Side-chain changes in an antibody Fv modelled against a KOW domain-containing protein

The target was a KOW domain-containing protein from Lachnospiraceae, and the sequence used may represent a single domain of it.

Target sequence: MDTLKIYQEYKFKKGGSEFHISEGEKLKVKTDKGIFEGVLTSVGAFGDDFHLDIGDESVKIHCDKVIDIIPV

The binder was an antibody Fv. Starting VH and VL sequences: VH: EVQLQESGPGLVKPSETLSLTCTVSGFSLDDDFVSWVRQPPGKGLEWLGVMITASYPRYNSVFKSRLTISKDNSKNQVSLKLSSVTAADTAVYYCARISEYRNAFDYWGQGTLVTVSS VL: DIVLTQSPDSLAVSLGERATINCRASESVTEFGLIFLHWFQQKPGQPPKLLIYRAKKRASGIPDRFSGSGSRTDFTLTISSLQAEDVAVYYCHQDSGYPETFGGGTKVEIK

Predicted complex (target, then binder):
Amino acid sequence: MDTLKIYQEYKFKKGGSEFHISEGEKLKVKTDKGIFEGVLTSVGAFGDDFHLDIGDESVKIHCDKVIDIIPV
Amino acid sequence: EVQLQESGPGLVKPSETLSLTCTVSGFSLDDDFVSWVRQPPGKGLEWLGVMITASYPRYNSVFKSRLTISKDNSKNQVSLKLSSVTAADTAVYYCARISEYRNAFDYWGQGTLVTVSS
Amino acid sequence: DIVLTQSPDSLAVSLGERATINCRASESVTEFGLIFLHWFQQKPGQPPKLLIYRAKKRASGIPDRFSGSGSRTDFTLTISSLQAEDVAVYYCHQDSGYPETFGGGTKVEIK
């Protein structure tokens, strides 16, 4: 039985970095508090923050804290 | 294997510029941050600054404009300059790495003693 | 600046007994939903060695007698059964806010 599936894809853009990504895919994010590599689990309703699952914890990163970001 | 090694003159005259180099191996300066931390003899640890990108350093404001940190990715080096030194700047100087997924100083250099003596 | 106040300044503990070191931050050390409070061990003539990161997680190769606890502003390093090789100065460190800061240190000795 085919079930309707709905996918959502986000466009991430900063400086020279631009890409599309869905929840469940990996990112590498550089901040002034360190580099986080993890799975995108949610994007804030206002598009100003996002959550990563870094394995043993979940981090919430506000967009204004991002120095560099790439898909992995 | 991750390694950090500080190098530079062990003796600096008052009012001159202290200049040190941290040479790294086993990781990329694009992936991990390197900070400078010092320890005056018999005293505690004092954070100096971190080089996140070539255009995004963070400095301890206690040093005002005396402090400059820079990096050269092609040489795997992070440099420290501290101008107008006094006897209070005598310390062991360390460079230390912030790992990309632990967010803490997981590797340190052995440290180098810099003595400011007239 | 976030001030880290360690207590006690020094501590003498019998072999096999528990050592407890406290670190109080002048403001919360939480960023990104993570606690940016770390513990280091330092022996004479050596660089600091990472013991505990993000308040509670043991660094690689650290014996399970070392543990960290706490939240927000109040943190504790516990050595459950002190060994001779644990004689050192212990520092807490925060990198939640700039400048990064260290506690004043706690010297642990055998009683």
């Amino acid at each position: 039985m085919d079930t309707l599936k709905i996918y959502q894809e986000y466009k991430f853009k900063k400086g020279g970095s631009e890409f599309h990504i869905s929840e469940g895919e990996k990112l590498k994010v550089k901040t002034d508090k360190g580099i986080f590599e993890g799975v995108l689990t949610s994007v804030g309703a206002f598009g100003d923050d996002f959550h990563l699952d870094i394995g043993d914890e979940s981090v919430k990163i506000h967009c204004d804290k991002v120095i560099d970001i790439i898909p992995v | 294997e991750v390694q950090l090694q500080e190098s530079g003159p062990g003796l600096v005259k008052p009012s001159e510029t202290l200049s040190l180099t941290c040479t790294v191996s086993g990781f990329s300066l694009d992936d991990d941050f390197v900070s400078w931390v010092r320890q005056p003899p018999g005293k505690g640890l004092e954070w100096l600054g971190v080089m996140i990108t070539a255009s995004y350093p963070r400095y301890n404001s206690v040093f005002k404009s005396r402090l400059t940190i820079s990096k050269d990715n092609s040489k795997n080096q992070v440099s420290l300059k501290l101008s107008s030194v006094t006897a209070a700047d005598t310390a062991v100087y360390y460079c230390a790495r912030i790992s990309e997924y632990r967010n803490a100083f997981d590797y340190w250099g052995q440290g180098t003693l810099v003595t400011v003596s007239s | 600046d976030i001030v880290l106040t360690q207590s006690p300044d020094s501590l003498a503990v019998s072999l096999g007994e528990r050592a407890t070191i406290n670190c109080r931050a002048s403001e919360s050390v939480t960023e990104f939903g993570l606690i940016f409070l770390h513990w280091f061990q330092q022996k004479p003539g050596q660089p600091p060695k990472l013991l505990i990161y993000r308040a509670k997680k043991r660094a690689s190769g650290i014996p399970d007698r070392f543990s960290g606890s706490g939240s927000r502003t109040d943190f504790t390093l516990t050595i459950s059964s002190l060994q001779a090789e644990d004689v050192a100065v212990y520092y807490c460190h925060q990198d939640s806010g700039y400048p990064e800061t260290f506690g004043g240190g706690t010297k642990v000795e055998i009683k």

Residues are numbered sequentially along each chain rather than by an antibody scheme. Binder residues carry the prefix VH or VL, and residues without a prefix belong to the target.

The site centred on two strands, Lys28 to Thr31 and Gly34 to Glu37, and the turn between them, Asp32 and Lys33. It extended to a loop bearing Ile54, Asp56 and Glu57, the strand from Ser58 to Lys60, and Lys65 and Ile67.

All structures and binding effects described here were computed, and none was measured. Each design was built from the best one so far, the incumbent, and compared with it.

1. VH Thr53 to Ser and VL Tyr98 to Phe together were predicted to be harmless. In CDR-H2, the threonine had rested against Lys30, which the smaller serine only grazed. In CDR-L3, phenylalanine stayed against Asp32 but lacked the hydroxyl that had hydrogen-bonded to its backbone. Neither lost contact appeared essential, and the starting design remained the incumbent.

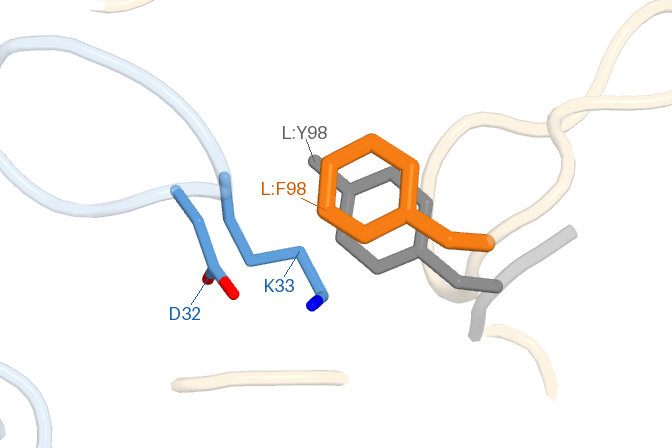
VL Tyr98 to Phe beside Asp32 and Lys33, with the old side chain in gray, the new one in orange and target residues in blue. These views use one predicted model apiece and draw its polar contacts as dashes; a bond that most other predictions lack is treated as absent in the text.

2. VL Lys57 to Phe, in CDR-L2, scored level with the incumbent. Salt bridges to Asp56 and Glu57 gave way to an aromatic ring lying against both, while VL Tyr98 lost its packing against Asp32. The acidic loop apparently did not require a positive charge at this position. The change was not kept.

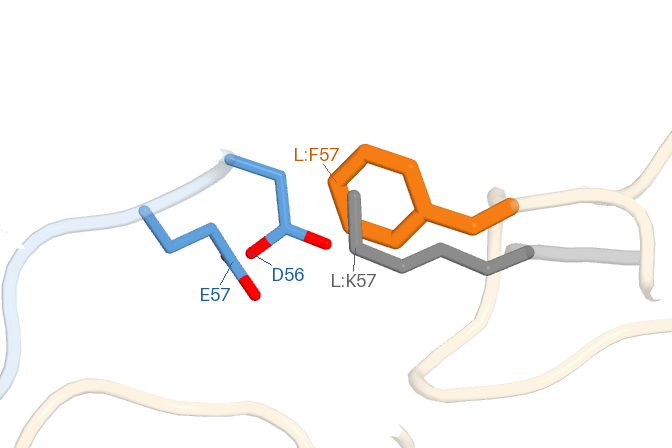
VL Lys57 to Phe, shown with Asp56 and Glu57.

3. VH Asp30 to Ser with VH Glu100 to Tyr gave neither a predicted gain nor a loss. The backbone hydrogen bond from the CDR-H1 aspartate to Lys30 disappeared. In CDR-H3, tyrosine removed a negative charge near Glu37 but gave up the glutamate's contact with Ile35 and found no stable partner. VH Tyr101 replaced VH Asn103 against Phe36. These effects may have offset one another, and neither change was kept.

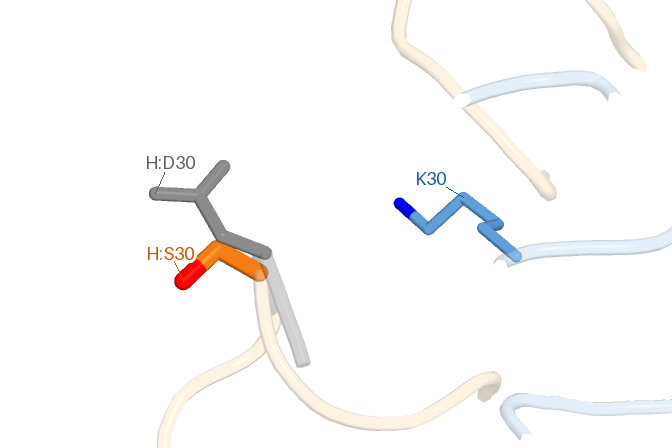
VH Asp30 to Ser, shown with Lys30.

4. VH Glu100 to Asp was predicted to be harmless. The shorter acid no longer crowded the like charge of Glu37, but it scarcely reached Ile35. Less repulsion may have been paid for with less packing, and the incumbent stood.

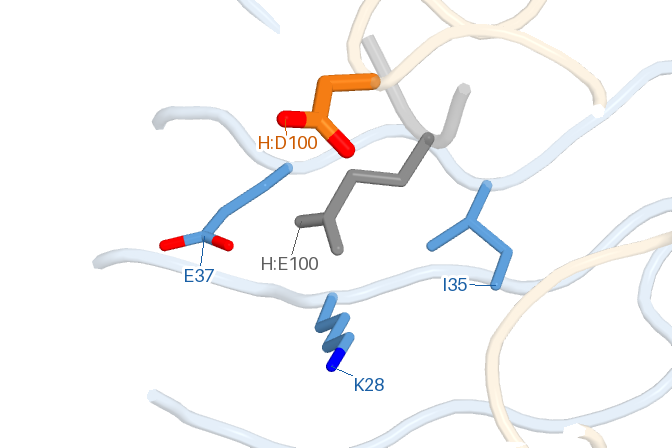
VH Glu100 to Asp, shown with Lys28, Ile35 and Glu37.

5. VH Phe33 to Asn with VH Asn103 to Ile scored about the same as the incumbent. The CDR-H1 ring had covered Lys30, Asp32, Gly34 and Ile35, whereas asparagine only brushed Lys30. The CDR-H3 isoleucine stayed against Phe36 but could not hydrogen-bond to the Lys33 backbone. New contacts, from the VH Ile52 backbone to Lys30 and from VH Tyr56 to Asp32, may have compensated, although VH Lys71 came near the like-charged Lys30. The pair was set aside.

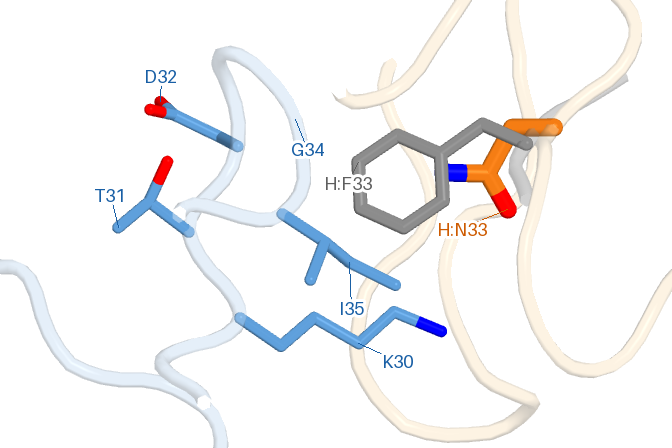
VH Phe33 to Asn, shown with Lys30, Asp32, Gly34 and Ile35.

6. VL Leu34 to Tyr, in CDR-L1, was inferior by the score and was dropped. Leucine had nestled among Phe36, Glu57 and Val59. With tyrosine the complex could not be modelled reliably, so no new contacts could be assigned. A long, rigid ring may have fitted this largely nonpolar patch poorly.

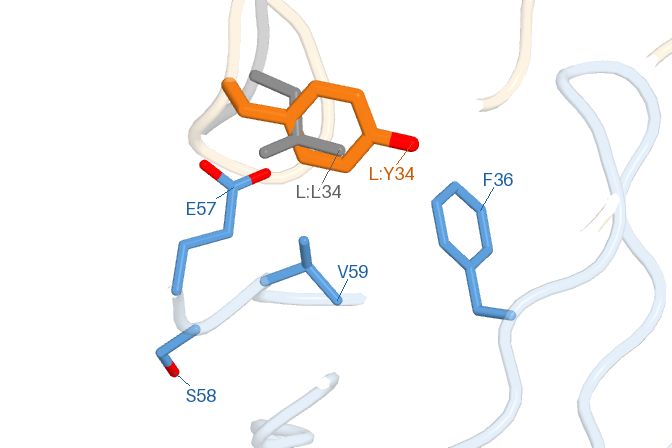
VL Leu34 to Tyr, shown with Phe36, Glu57, Ser58 and Val59.

7. VH Ile52 to Tyr with VH Thr53 to Gln produced a predicted loss and was not kept. The original CDR-H2 residues had lain against Asp32 and Lys30, respectively. Both replacements were larger, and the binder's placement became uncertain. Crowding beside the turn was a possible cause, but neither change could be blamed individually.

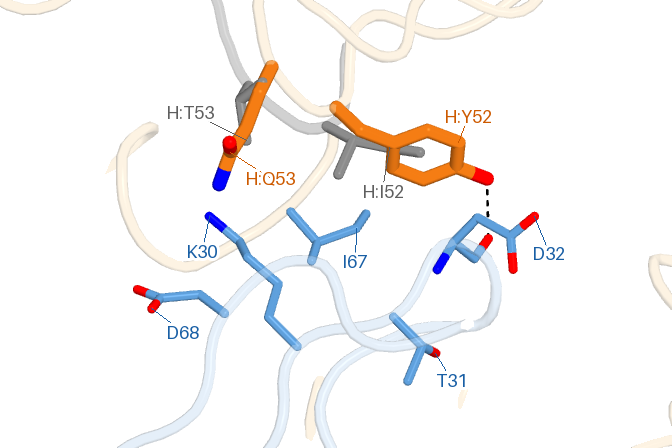
VH Ile52 to Tyr and VH Thr53 to Gln, shown with Lys30, Thr31, Asp32 and Ile67.

8. VH Thr53 to Asp with VL Gly97 to Trp was neither superior nor inferior by the score. Despite its complementary charge, aspartate made only glancing contact with Lys30, and likewise with Ile67. The CDR-L3 tryptophan engaged Lys33 no more than glycine had. The backbone hydrogen bond to Lys30 passed from VH Asp30 to VH Ile52. The incumbent was retained.

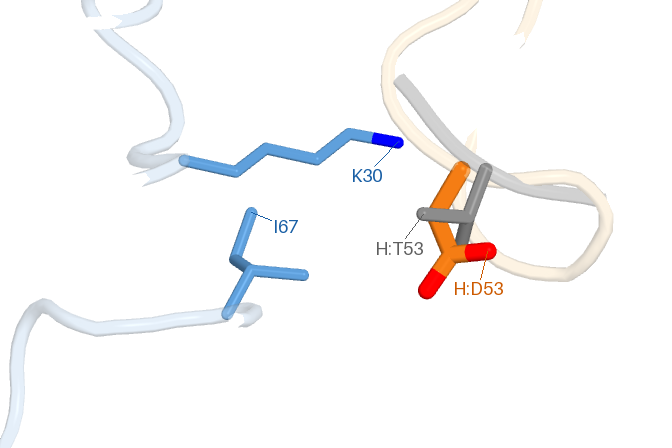
VH Thr53 to Asp, shown with Lys30 and Ile67.

9. VL Phe32 to Trp with VL Phe36 to Trp scored above the incumbent and replaced it. In CDR-L1, VL Trp32 kept the contacts with Thr31, Lys33, Phe36 and Lys65 and the main-chain hydrogen bond with Lys60, while its packing shifted from Lys60 and Ile61 to Val59. VL Trp36 reached Phe36 as well as Lys33. Salt bridges formed from VL Glu31 to Lys33 and from VH Glu100 to Lys28. VL Arg54 lost its bridge to Asp56 but settled against Glu57, and VL Tyr98 eased away from Asp32. The broader indole rings plausibly covered the nonpolar surface better, though their contributions were not separated.

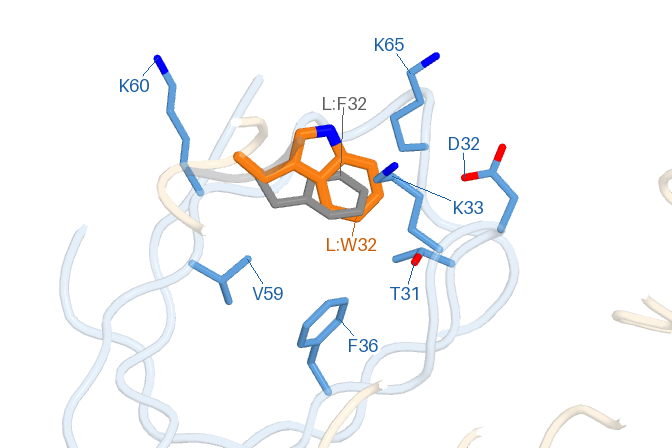
VL Phe32 to Trp, shown with Thr31, Lys33, Phe36, Val59, Lys60 and Lys65.

10. VH Arg58 to Asn, in CDR-H2, was predicted to be harmless. The salt bridge to Asp32 vanished, and the shorter, neutral side chain made no lasting contact. Ion pairs exposed to water often contribute little, which may have applied here. Arginine was retained.

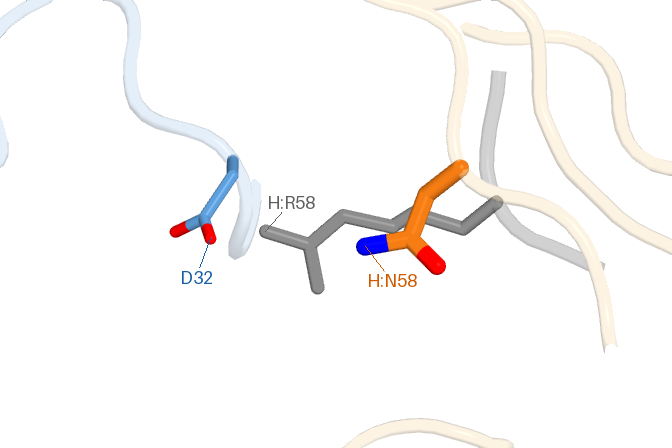
VH Arg58 to Asn, shown with Asp32.

11. VL Gly33 to Asn, in CDR-L1, left the score essentially unchanged. Glycine had skimmed Ser58, and asparagine added only faint contacts with His51 and Lys60. There seemed to be room for a side chain but little for it to grip. The change was not adopted.

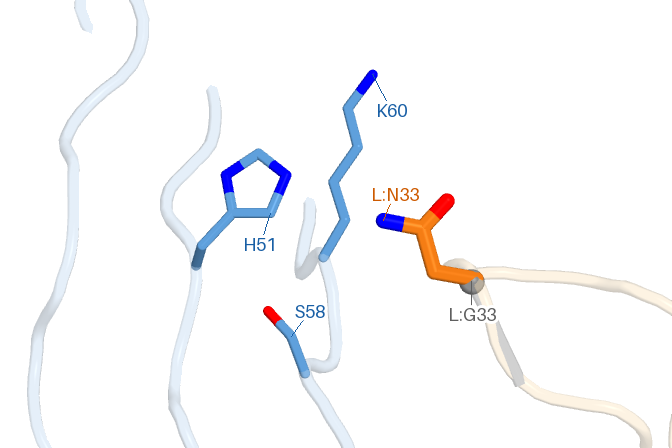
VL Gly33 to Asn, shown with His51, Ser58 and Lys60.

12. VH Asp31 to Tyr with VL Leu34 to Ile was predicted to be harmful. In CDR-H1, the salt bridge to Lys28 was exchanged for ring contacts with Lys28 and Ile35. Isoleucine, which branches closer to the backbone than leucine, held Glu57 and Val59 but lost Phe36. VL Arg54 regained its bridge to Asp56 while losing its packing against Glu57. Either change could have been responsible, and both were discarded.

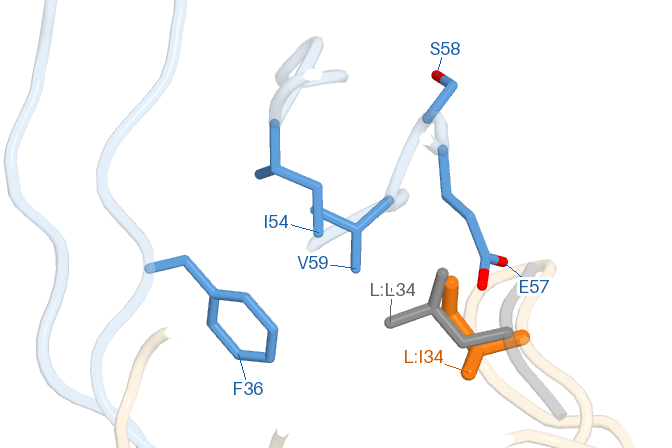
VL Leu34 to Ile, shown with Phe36, Ile54, Glu57 and Val59.

13. VH Tyr101 to Asn, in CDR-H3, was superior by the score and became part of the incumbent. Tyrosine had made no consistent contact with the target. Asparagine formed a main-chain hydrogen bond with Ile35, bonded through its side chain to the Glu37 backbone, and lay against Ile54. The small amide probably let the loop approach the strand edge and satisfy its backbone polar groups.

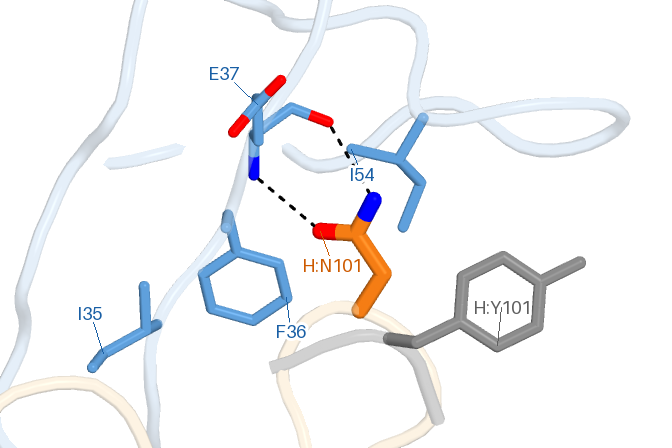
VH Tyr101 to Asn, shown with Ile35, Phe36, Glu37 and Ile54.

14. VL Asp95 to Gln, in CDR-L3, scored on a par with the incumbent. Its hydrogen bond to Lys33 came from the backbone and survived the substitution, which probably explained the tolerance. VH Asn103 gained a bond to the Ile35 backbone, and VL Arg54 lost packing against Glu57. Aspartate was retained.

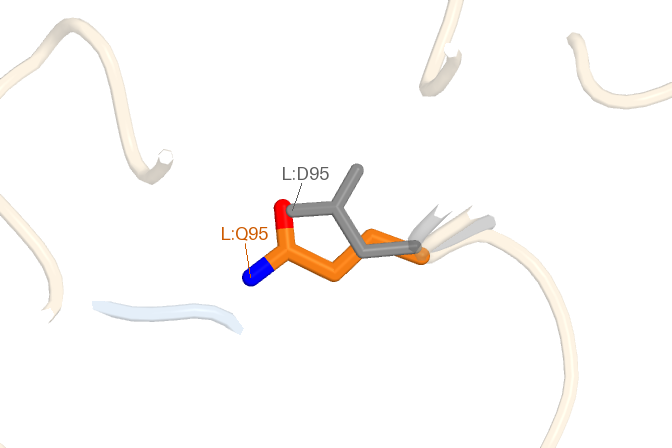
VL Asp95 to Gln, with no target residue near enough to be drawn.

15. VH Glu100 to Thr with VL Lys57 to His brought a predicted gain, and both were carried forward. Threonine kept the Ile35 contact, added Phe36 and removed the like charge near Glu37. Histidine stayed against Asp56 and Glu57, replacing the salt bridges with a hydrogen bond to Glu57. Framework residue VL Tyr53 gained a hydrogen bond to Asp56, while VL Arg54 lost packing against Glu57. Unlike tyrosine or aspartate at VH position 100, threonine relieved the repulsion while staying in close contact. This may have helped, but neither change was tested alone.

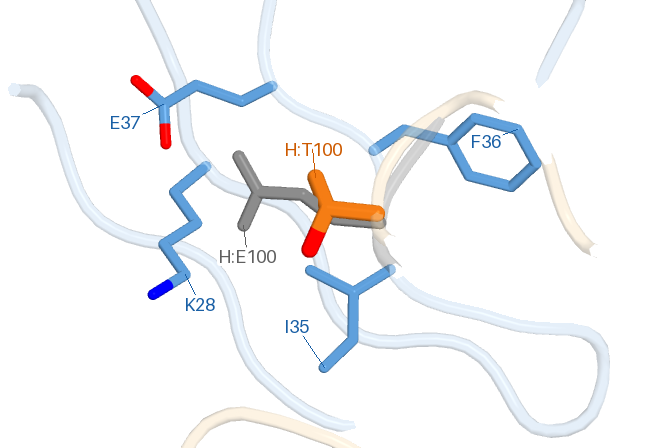
VH Glu100 to Thr, shown with Lys28, Ile35, Phe36 and Glu37.

16. VL Leu34 to Tyr, now made in the updated incumbent, scored far below it and was dropped. Tyrosine touched Phe36 and Val59 but not Glu57. VL His57 also lost its packing against Glu57, and VL Asp95 lost its backbone bond to Lys33. Added contacts from VH Asn101 to Phe36 and Glu37, and from VL Trp32 to Lys60, did not compensate. The ring may have disturbed the seating of the surrounding VL loops.

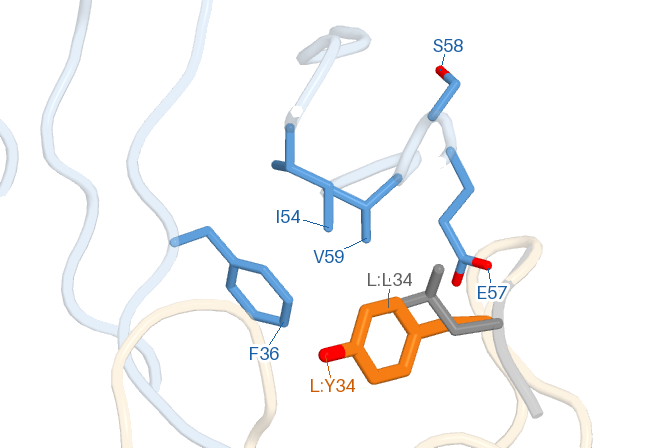
VL Leu34 to Tyr, shown with Phe36, Ile54, Glu57 and Val59.

17. VH Asp32 to His, in CDR-H1, was predicted to be harmless. Both side chains made only marginal contact with Ile35, suggesting a peripheral position. VH Thr100 lost its contact with Phe36 at no evident cost. The incumbent stood.

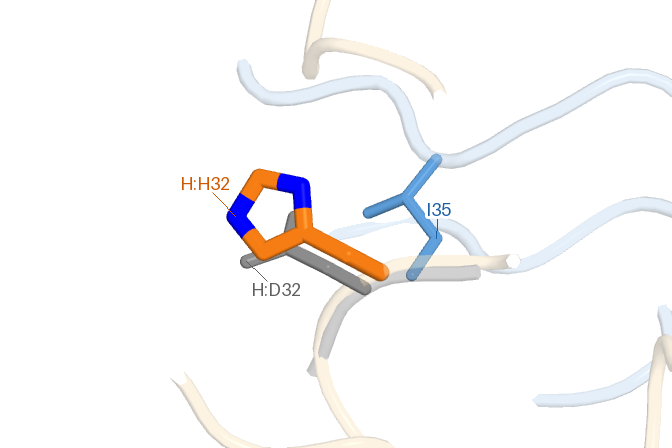
VH Asp32 to His, shown with Ile35.

18. VH Tyr56 to Leu with VL Gly33 to Asn was about equal to the incumbent by the score. In CDR-H2, leucine largely gave up the ring's contact with Ile67. Asparagine this time rested against Lys60, while VL Asp95 lost its backbone bond to Lys33. These small shifts may have cancelled, and neither change was kept.

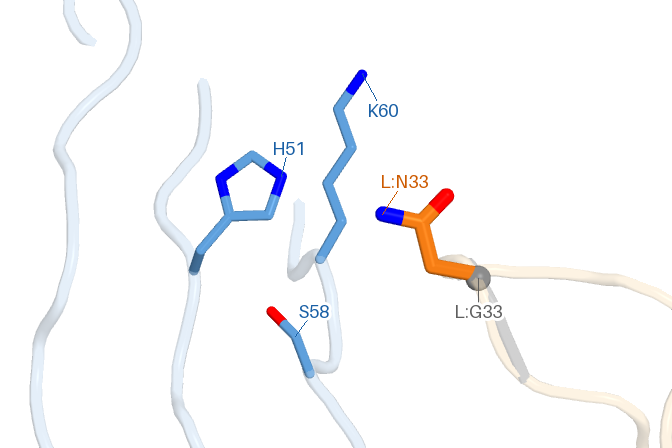
VL Gly33 to Asn, shown with His51, Ser58 and Lys60.

Design 15 was the best overall. It scored far above the starting design, and its interface was predicted with confidence. It carried VH Glu100 to Thr, VH Tyr101 to Asn, VL Phe32 to Trp, VL Phe36 to Trp and VL Lys57 to His.

Final VH and VL sequences: VH: EVQLQESGPGLVKPSETLSLTCTVSGFSLDDDFVSWVRQPPGKGLEWLGVMITASYPRYNSVFKSRLTISKDNSKNQVSLKLSSVTAADTAVYYCARISTNRNAFDYWGQGTLVTVSS VL: DIVLTQSPDSLAVSLGERATINCRASESVTEWGLIWLHWFQQKPGQPPKLLIYRAKHRASGIPDRFSGSGSRTDFTLTISSLQAEDVAVYYCHQDSGYPETFGGGTKVEIK

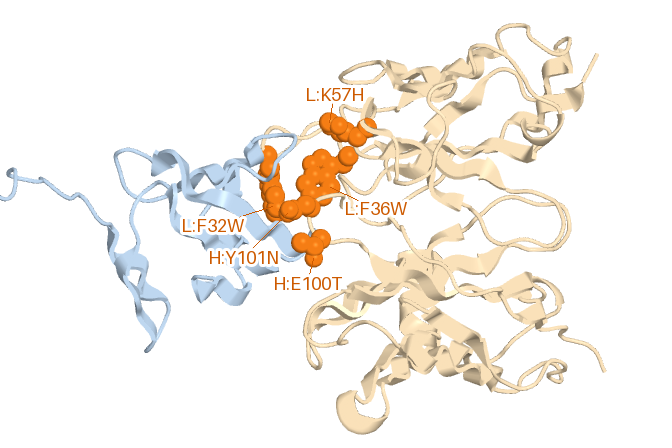
The final complex, with the target in pale blue, the binder in pale orange and side chains that differ from the start as orange spheres.

The predictions favored a binder that covered the nonpolar surface around Phe36 and Val59 and hydrogen-bonded along the strand from Ile35 to Glu37. CDR-L1 supplied the cover, with tryptophans at VL positions 32 and 36, supported as a pair, and leucine at VL position 34. CDR-H3 supplied the hydrogen bonds through a small amide at VH position 101, the only change predicted to be helpful on its own. A compact, neutral threonine at VH position 100, beside Ile35, was favored together with a hydrogen-bonding histidine at VL position 57, beside Asp56 and Glu57.

The predictions argued most clearly against tyrosine at VL position 34. They also disfavored enlarging VH positions 52 and 53 together, and combining isoleucine at VL position 34 with loss of the VH Asp31 salt bridge to Lys28. Salt bridges from VH Arg58 and VL Lys57 could each be removed without predicted cost, and substitutions at lightly engaged positions brought no gain unless they made close contact. Overall, the predictions favored snug packing around Phe36 and hydrogen bonds to the target backbone over simple charge matching at the edge of the site.